Substitutions in an antibody Fv against a Roseateles DUF4936 protein

The target was a DUF4936 family protein from unclassified Roseateles, possibly a single domain of it. Its site spanned helical residues from Arg14 to Val21 and Arg54 to Phe66, loop residues Trp25 and Val67 to Ser70, and strand residue Gln72. All structures and binding outcomes here were predicted computationally, and none was measured.

Target sequence: MIEIYVYYKVAPARVEALHAVLRAWPQVRLMRRDGELGELQTWMEVHTGPDAERTAAALDGLVGPFVEGSRQVERFLPVATPAP

Starting Fv: VH: QVQLQQSDAELVKPGASVKISCKASGYTFTDYRIHWAKQKPEQGLEWIGYIDPKNGDTKYNEKFKGKATLTADKSSSTAYMQLNSLTSEDSAVYFCKRDNPDHWGQGTTLTVSS VL: DIQMTQSPASLSVSVGETVTITCRASENIIPIVAWYQQKQGKSPQLLVYAASYLEDGVPSRFSGSGSGTQYSLKINSLQSEDFGSYYCQHSKNKPYTFGGGTRLEIK

Co-folded model of the target and the binder:
């Protein structure tokens, strides 16, 4: 199943507003880059499961107003782990 | 300082094509999507679409598919919009804008007349 | 497509008055509505994002509100520099449609 990772920069002043919007999307795991202080924060959305494509697309317009720059999208497929 | 400088006004005949440019400066061009909007005199704004300059990905308003083609040249930090098969309905001011923080180009007036 | 019905289409008011402009969405939208000001002959400028957040540098006499299908921009104590056109825009899903605009004229 496809997994979609979406990341972007968020100014500290917009963090609370962005979080309020994303509260309606509990199926999307939210992460931030460790160690960023006093600067733009890097946030990442993790979209998994059968709705990953739909949720990633839906959040594009909803999150966009709160971020600095564009949303960066990485798409991954599972790779089978070889048996020893 | 952030600036989006659009190409000069165009006067063209019906059936022609035109390519409007939007040159970015003062920021990292590939970090921001470029949106385009159409504004006819005495009318509102219409969203045309955007391009992500990092990878060339585009999204279009269905109304403008086939009419508008969005491209970007990373080496010159310039986004382009080509409008095809022009009619008088395409006469408008066209704006480029980047993603947040909000910055708009100055607009490019297109006049399509016989 | 989501339609944004903006009203009034035009308005004549005096400096110092309070103005309210509204946008109605054709379906429920999350409060992801932007408001733009466009002065004569200029490009639009963002005033409000996400229905109620002021863009940096925008005077506090501007405020946005709303939820569901109804959204408003309020201008308290109108100043002479506030005349021009105002537009709402949603970004719930593509296409990101604008309202039809409100022309604000100073009496």
């Amino acid at each position: 199943m496809i997994e979609i990772y979406v990341y972007y920069k968020v100014a500290p002043a917009r963090v609370e507003a962005l979080h309020a919007v994303l509260r309606a999307w509990p199926q999307v795991r939210l992460m931030r880059r460790d160690g960023e202080l006093g600067e733009l924060q890097t946030w990442m959305e993790v979209h998994t499961g059968p709705d990953a494509e739909r949720t990633a697309a839906a959040l594009d317009g909803l999150v966009g107003p709160f971020v600095e720059g564009s949303r960066q999208v990485e798409r991954f497929l599972p790779v089978a782990t070889p048996a020893p | 300082q952030v600036q989006l400088q659009q190409s000069d006004a165009e006067l063209v005949k019906p059936g022609a094509s035109v390519k409007i440019s939007c040159k970015a400066s003062g920021y990292t061009f590939t970090d921001y999507r470029i949106h385009w909007a159409k504004q006819k005199p005495e009318q509102g704004l219409e969203w045309i679409g955007y391009i992500d300059p990092k990878n060339g990905d585009t999204k279009y308003n269905e109304k403008f598919k086939g009419k508008a083609t969005l491209t970007a040249d990373k080496s010159s930090s310039t986004a382009y919009m080509q409008l095809n098969s022009l009619t008088s309905e395409d006469s408008a001011v066209y704006f480029c804008k980047r993603d947040n923080p909000d910055h708009w180009g100055q607009g490019t007036t297109l006049t399509v007349s016989s | 497509d989501i339609q944004m019905t903006q009203s009034p289409a035009s308005l004549s008011v005096s400096v110092g008055e309070t103005v309210t402009i509204t946008c109605r969405a054709s379906e429920n939208i999350i409060p992801i509505v932007a408001w733009y000001q466009q002065k004569q002959g200029k490009s639009p400028q963002l005033l409000v994002y996400a229905a109620s957040y002021l863009e940096d540098g925008v005077p506090s006499r501007f405020s946005g509100s709303g939820s569901g299908t109804q959204y408003s921009l309020k201008i308290n104590s109108l100043q002479s520099e506030d005349f021009g056109s105002y537009y709402c825009q949603h970004s719930k899903n593509k296409p990101y449609t604008f309202g039809g605009g409100t022309r604000l004229e100073i009496k």

Numbering is sequential along each chain. Binder residues carry a VH or VL label, and unlabelled residues are the target's. Each variant was made from, and compared with, the best design so far, the incumbent.

Variant 1. VL Tyr96, a CDR-L3 residue hydrogen-bonded to Asp60, was changed to Lys. This was predicted to impair binding, and the starting design stayed. The variant could not be placed reliably. Although lysine complements aspartate in charge, its flexible chain may have been a poor substitute for a rigid ring.

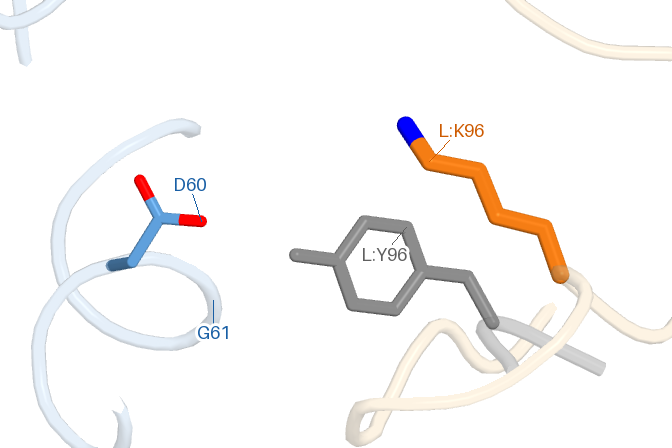
VL Tyr96 to Lys beside Asp60 and Gly61, with the old side chain gray, the new orange and target residues blue. In every panel, a dashed line is a polar contact in that particular model; the discussion ignores those that don't recur across predictions.

Variant 2. VL Tyr53 to Leu, in CDR-L2, was paired with VL Tyr96 to Phe. The former tyrosine had rested on Ala17, and the latter had bonded to Asp60. The pair was computed to be unfavorable and was dropped. The binding geometry was uncertain. Phenylalanine lacks the hydroxyl for the Asp60 bond, a plausible cost, but the leucine could also have been responsible.

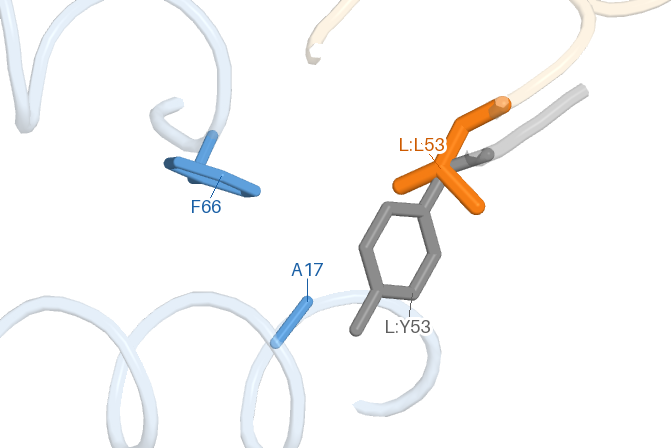
VL Tyr53 to Leu, with Ala17 and Phe66.

Variant 3. VH Asp52 to Asn (CDR-H2) came with VH Asn100 to Leu (CDR-H3). The aspartate had grazed Ser70 and Arg71, while the asparagine had hydrogen-bonded to the backbone of Gly64, Pro65 and Gly69. Binding was predicted to be impaired, so neither was kept. No dependable complex emerged. Leucine's side chain cannot bond to backbone groups, which may have contributed.

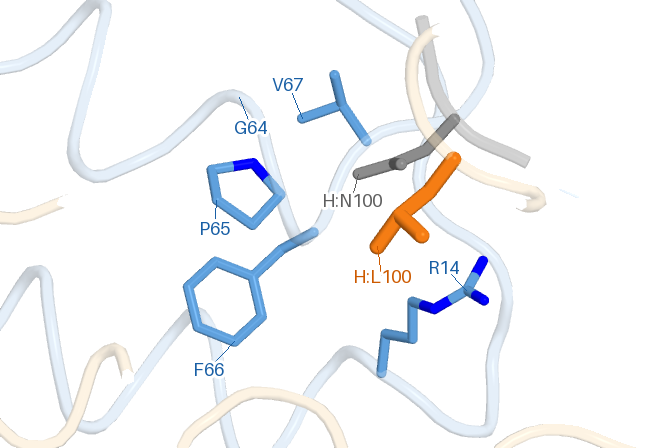
VH Asn100 to Leu, with Arg14 and Gly64 through Val67.

Variant 4. In CDR-H1, VH Tyr32 to Trp replaced a ring that bonded to Glu68 and lay against Glu68 and Gly69. The substitution was computed to be unfavorable and was discarded. Its placement was unresolved; the larger indole may have fitted this loop poorly.

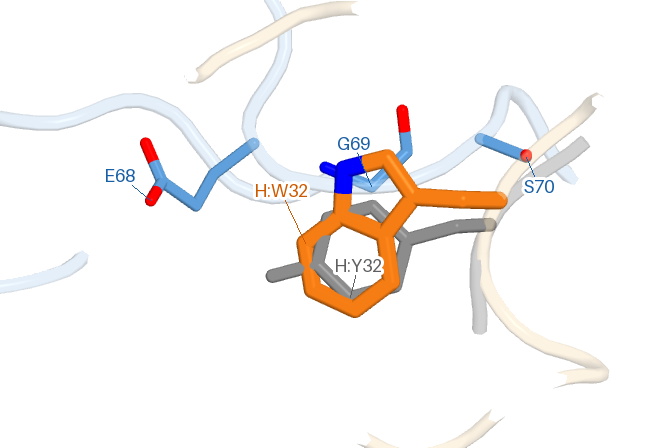
VH Tyr32 to Trp, with Glu68, Gly69 and Ser70.

Variant 5. VH Asp102 to Arg reversed the charge of a CDR-H3 residue with no persistent target contact. It was predicted to improve binding greatly, and the variant became the incumbent. The arginine only brushed Pro65. Elsewhere, VH Arg33 gained hydrogen bonds with Ser70 and Arg71, and VH Asp31 gained one with Gln72 while losing one with Ser70. VH Tyr32 lost its Glu68 bond. The arginine's own contacts did not explain the gain, which may have been indirect.

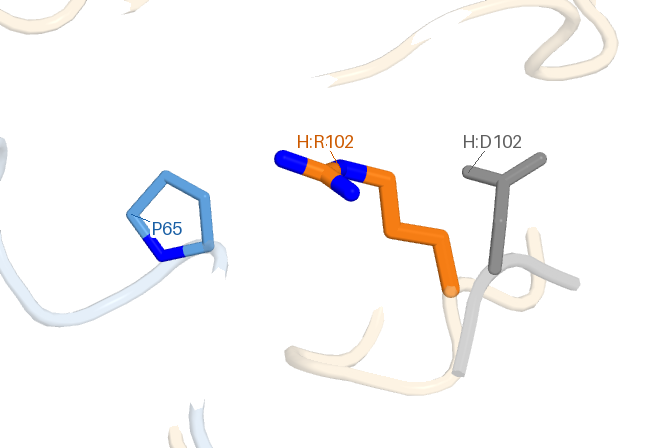
VH Asp102 to Arg, with Pro65.

Variant 6. This combined VH Arg33 to Lys (CDR-H1), VH Pro101 to Phe (CDR-H3) and VL Ser91 to Thr (CDR-L3). The arginine had formed a salt bridge with Asp60 and contacted Ser70 and the like-charged Arg71. The proline had skimmed Glu68, and the serine had bonded to the Gly61 backbone. The set was computed to be favorable and was carried forward. In a shifted pose, VH Lys33 retained Ser70 but left Asp60 and Arg71, VH Phe101 packed against Pro65, and VL Thr91 held Gly61. VH Arg102 now bonded to the Pro65 backbone. Better coverage of Pro65 and less repulsion from Arg71 were plausible reasons, though no substitution could be credited alone.

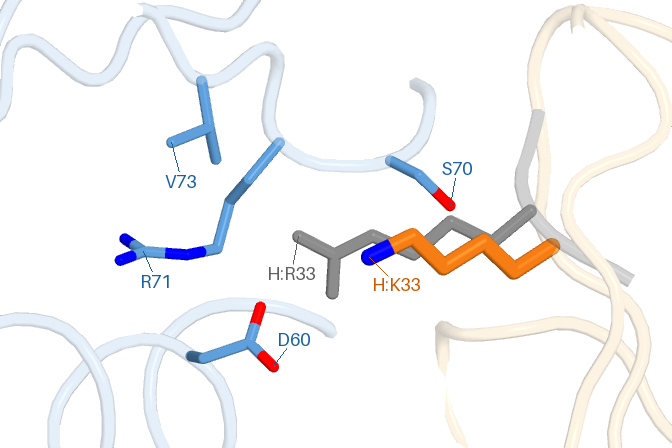
VH Arg33 to Lys, with Asp60, Ser70, Arg71 and Val73.

Variant 7. The substitutions were VH Asp99 to Val (CDR-H3), VL Tyr49 to Ile (framework) and VL Lys92 to Arg (CDR-L3). The aspartate had bonded to Ser70, the tyrosine had bonded to Arg14 and covered Pro65 and Phe66, and the lysine had grazed Ala57 and Ala58. Together they were predicted to impair binding severely and were rejected. The complex was poorly defined. Aliphatic side chains could not reproduce the lost hydrogen bonds, a likely part of the cost.

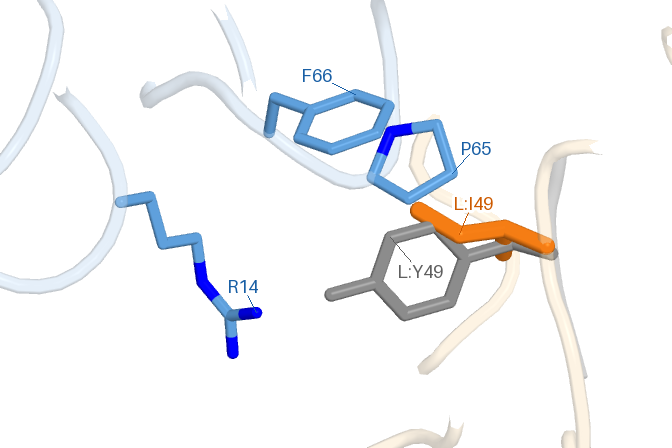
VL Tyr49 to Ile, laid onto the earlier design's pose, with Arg14, Pro65 and Phe66.

Variant 8. VH Arg102 to Val replaced a residue that packed against Pro65 and bonded to its backbone, close to the like-charged Arg14. This was computed to be strongly unfavorable, and arginine stayed. Valine made only glancing contact with Arg14, the pose moved, and VH Lys33 and VH Asp99 lost Ser70. Reaching Pro65 apparently mattered more than avoiding the nearby positive charge.

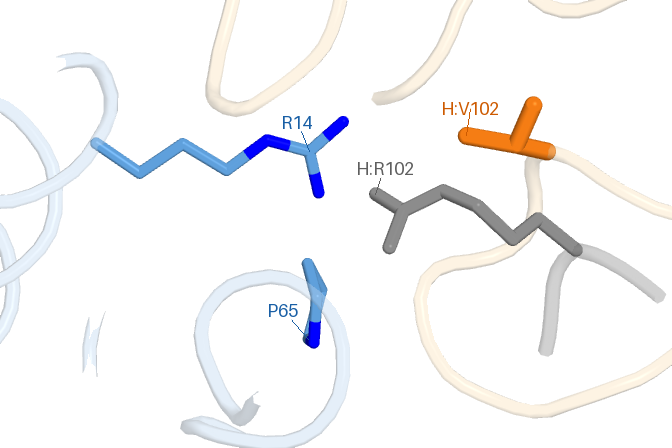
VH Arg102 to Val, with Arg14 and Pro65.

Variant 9. VL Pro31 to Ile (CDR-L1) accompanied VL Lys92 to Tyr. The proline had no lasting contact, and the lysine had just reached Ala57 and Ala58. The pair was predicted to improve binding and was adopted. VL Ile31 packed against Val21 and VL Tyr92 against Ala58, although VH Lys33 and VH Asp99 lost Ser70. Added nonpolar contact with the helices may have helped, as might removing the proline's backbone constraint.

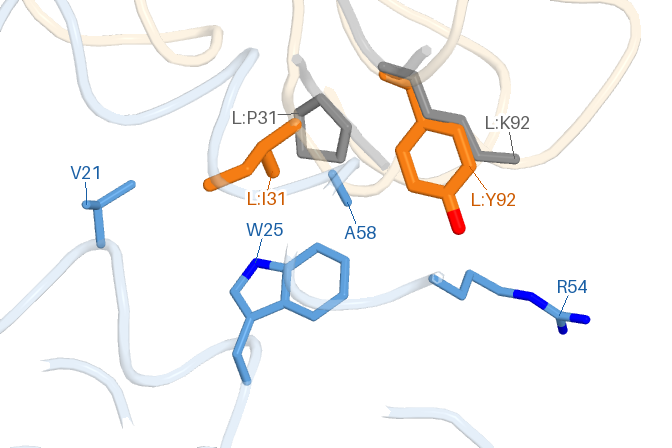
VL Pro31 to Ile and VL Lys92 to Tyr, with Val21, Trp25, Arg54 and Ala58.

Variant 10. VH Asp57 to Asn neutralized a CDR-H2 residue that did not consistently touch the target. Predicted binding was essentially unchanged, and the incumbent stood. Asparagine also stayed clear of the target, suggesting that charge mattered little here.

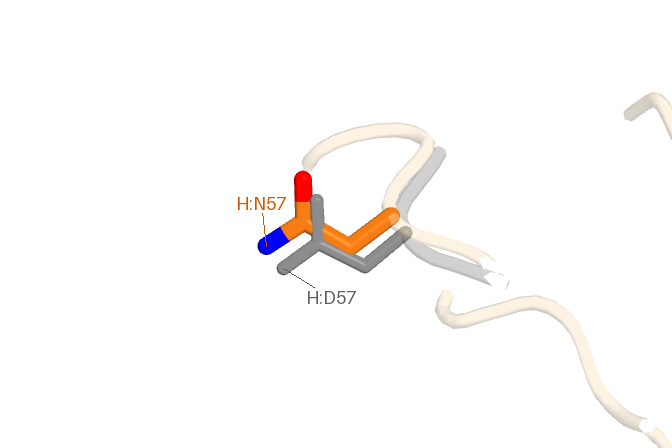
VH Asp57 to Asn, with no target residue close enough to be drawn.

Variant 11. VH Asp31 to Glu was combined with VL Tyr53 to Glu. The aspartate had shared a backbone hydrogen bond with Ser70, and the tyrosine had covered Ala17, Val21 and Phe66. The result was computed to be about neutral and was not retained. VH Glu31 kept the bond, which needs no particular side chain, and touched Gly69. VL Glu53 kept Val21 and Phe66 but lost Ala17. New packing by VL Ile31 and VL Ala50 may have offset the losses, which included the VH Lys54 bond to Gln72.

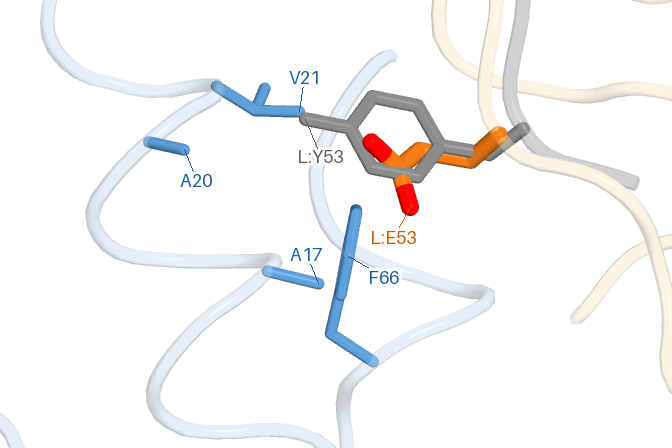
VL Tyr53 to Glu, with Ala17, Ala20, Val21 and Phe66.

Variant 12. VL Ile31, which lay against Val21, was changed to Asn. This was computed to be favorable, giving a new incumbent. Asparagine made no steady contact, so the contacts did not explain the improvement. A polar residue may have suited this loop position better, and the Val21 packing appeared dispensable.

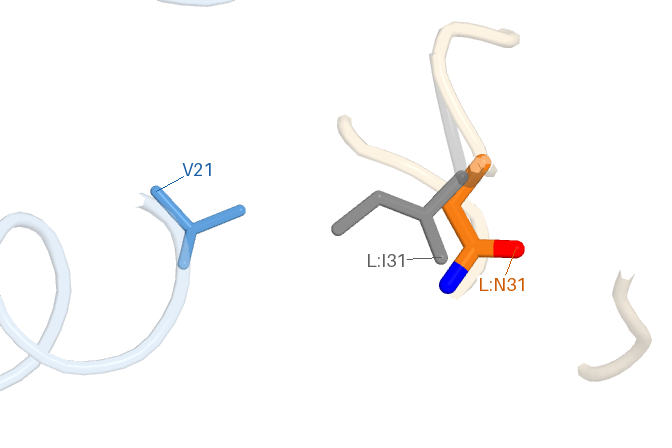
VL Ile31 to Asn, with Val21.

Variant 13. VH Asp99, hydrogen-bonded to Ser70 again in the incumbent, was changed to Leu. The substitution was predicted to impair binding and was set aside. Leucine lost that bond and merely brushed Asp60. Consistent with the valine in variant 7, this position seemed to need a polar partner for Ser70.

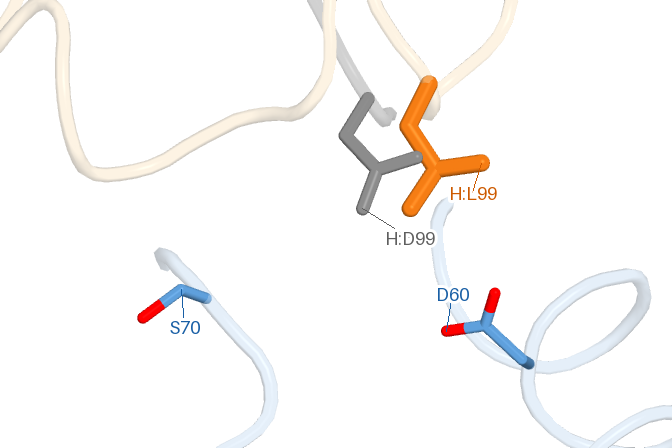
VH Asp99 to Leu, with Asp60 and Ser70.

Variant 14. VH Asp31 to Glu, VH Tyr32 to Phe and VH Asn100 to Arg were made together. The original residues had, respectively, bonded to the Ser70 backbone, bonded to and covered Gly69, and grazed Gly64 and Pro65. The combination was computed to be highly unfavorable and was abandoned. VH Glu31 still bonded to Ser70, VH Phe32 packed against Gly69 and Ser70 without a hydrogen bond, and VH Arg100 found no stable partner. VH Lys33, which had regained its Asp60 salt bridge, lost it, as did VL Lys94. These polar losses probably contributed, but could not be assigned to one substitution.

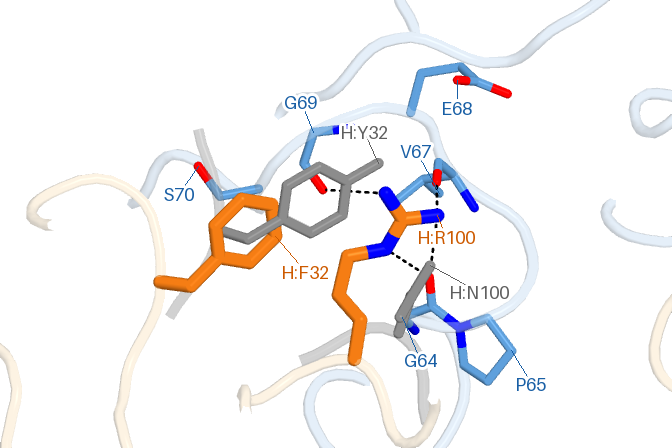
VH Tyr32 to Phe and VH Asn100 to Arg, with Gly64, Pro65 and Val67 through Ser70.

Variant 15. VH Arg102 to Tyr was joined by VL Tyr53 to Leu. The arginine had engaged Pro65 near Arg14, and the tyrosine had spanned Ala17, Val21 and Phe66. Binding was predicted to be impaired, leaving the incumbent in place. VH Tyr102 preserved the Pro65 interactions and bonded to Arg14. VL Leu53 reached only Phe66, which VL Ala50 no longer touched. Reduced helix coverage was a plausible cause, though the leucine was never tested alone.

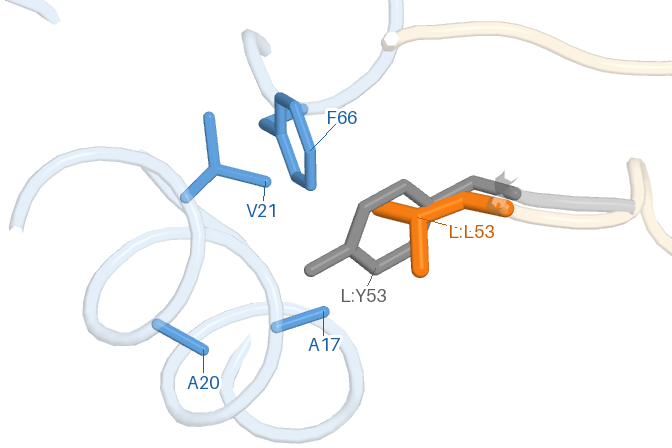
VL Tyr53 to Leu, with Ala17, Ala20, Val21 and Phe66.

Variant 16. This made VH Tyr32 to Ser, VH Tyr50 to His (CDR-H2) and VH Arg102 to Met. The tyrosines had bonded to Gly69 and skimmed Asp60, respectively, and the arginine had held Pro65. A large impairment of binding was predicted, and none was kept. Serine and histidine made no lasting contact, and methionine only grazed Arg14. The pose shifted, and VL Tyr49 lost its Arg14 bond. Releasing both Gly69 and Pro65 probably loosened the VH side of the interface.

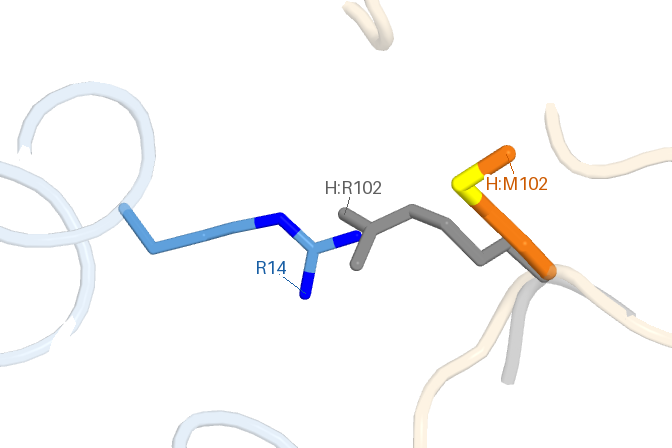
VH Arg102 to Met, with the old binder laid onto the new pose and Arg14 drawn.

Variant 17. VH Phe101 to Ile came with VL Ile32 to Leu (CDR-L1) and VL Thr91 to Leu. The phenylalanine had covered Pro65, the isoleucine had packed against Ala58, Gly61 and Leu62, and the threonine had bonded to Gly61. The set was computed to be very unfavorable and was discarded. No trustworthy pose was obtained. Glycine lets a partner approach its helix closely, so altered shapes and the lost hydroxyl may have been poorly tolerated there.

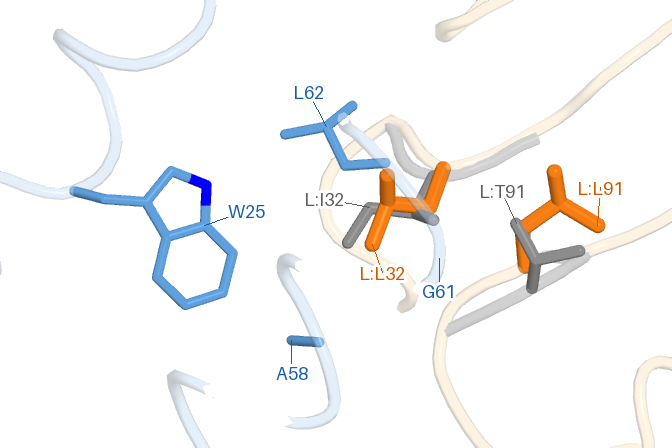
VL Ile32 to Leu and VL Thr91 to Leu, laid onto the earlier design's pose, with Trp25, Ala58, Gly61 and Leu62.

Variant 18. VL Tyr92 to Met replaced the ring resting on Ala58. The change was computed to be roughly neutral, and tyrosine was retained. Methionine packed against the same residue, suggesting that this contact needed nonpolar bulk but not necessarily a ring.

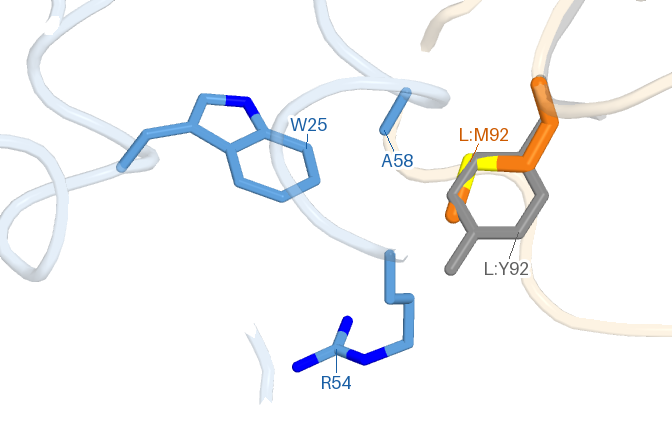
VL Tyr92 to Met, with Trp25, Arg54 and Ala58.

The best design overall was variant 12, carrying VH Lys33, VH Phe101, VH Arg102, VL Asn31, VL Thr91 and VL Tyr92. It was predicted to bind far better than the starting Fv, with a confidently modelled interface.

Final Fv: VH: QVQLQQSDAELVKPGASVKISCKASGYTFTDYKIHWAKQKPEQGLEWIGYIDPKNGDTKYNEKFKGKATLTADKSSSTAYMQLNSLTSEDSAVYFCKRDNFRHWGQGTTLTVSS VL: DIQMTQSPASLSVSVGETVTITCRASENIINIVAWYQQKQGKSPQLLVYAASYLEDGVPSRFSGSGSGTQYSLKINSLQSEDFGSYYCQHTYNKPYTFGGGTRLEIK

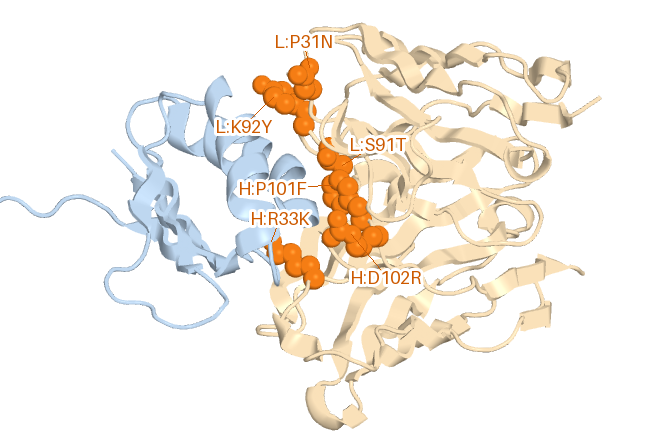
The whole final complex, with the target pale blue, the binder pale orange and side chains that differ from the start as orange spheres.

The predictions favored covering Pro65 with an aromatic ring at VH 101 and a long hydrogen-bond donor at VH 102, where arginine had the clearest support. Along the helices, they favored nonpolar packing from VL Ile30 on Trp25, VL Ile32 on Leu62, VL Tyr49 and VL Tyr53 on Phe66, and tyrosine or methionine at VL 92 on Ala58. Polar partners completed the modelled interface: VL Thr91 for Gly61, VH Tyr32 for Gly69, VH Asp99 and the VH 31 backbone for Ser70, VH Lys33 and VL Lys94 for Asp60, and VL Tyr49 and VL Asp56 for Arg14. At VL 31, asparagine was preferred to isoleucine.

The predictions argued against aspartate or valine at VH 102, leucine at VH 99, tryptophan at VH 32 and lysine at VL 96. Less certainly, because the substitutions came in groups, they disfavored leucine at VL 53 and the removal of hydroxyls facing the target's backbone.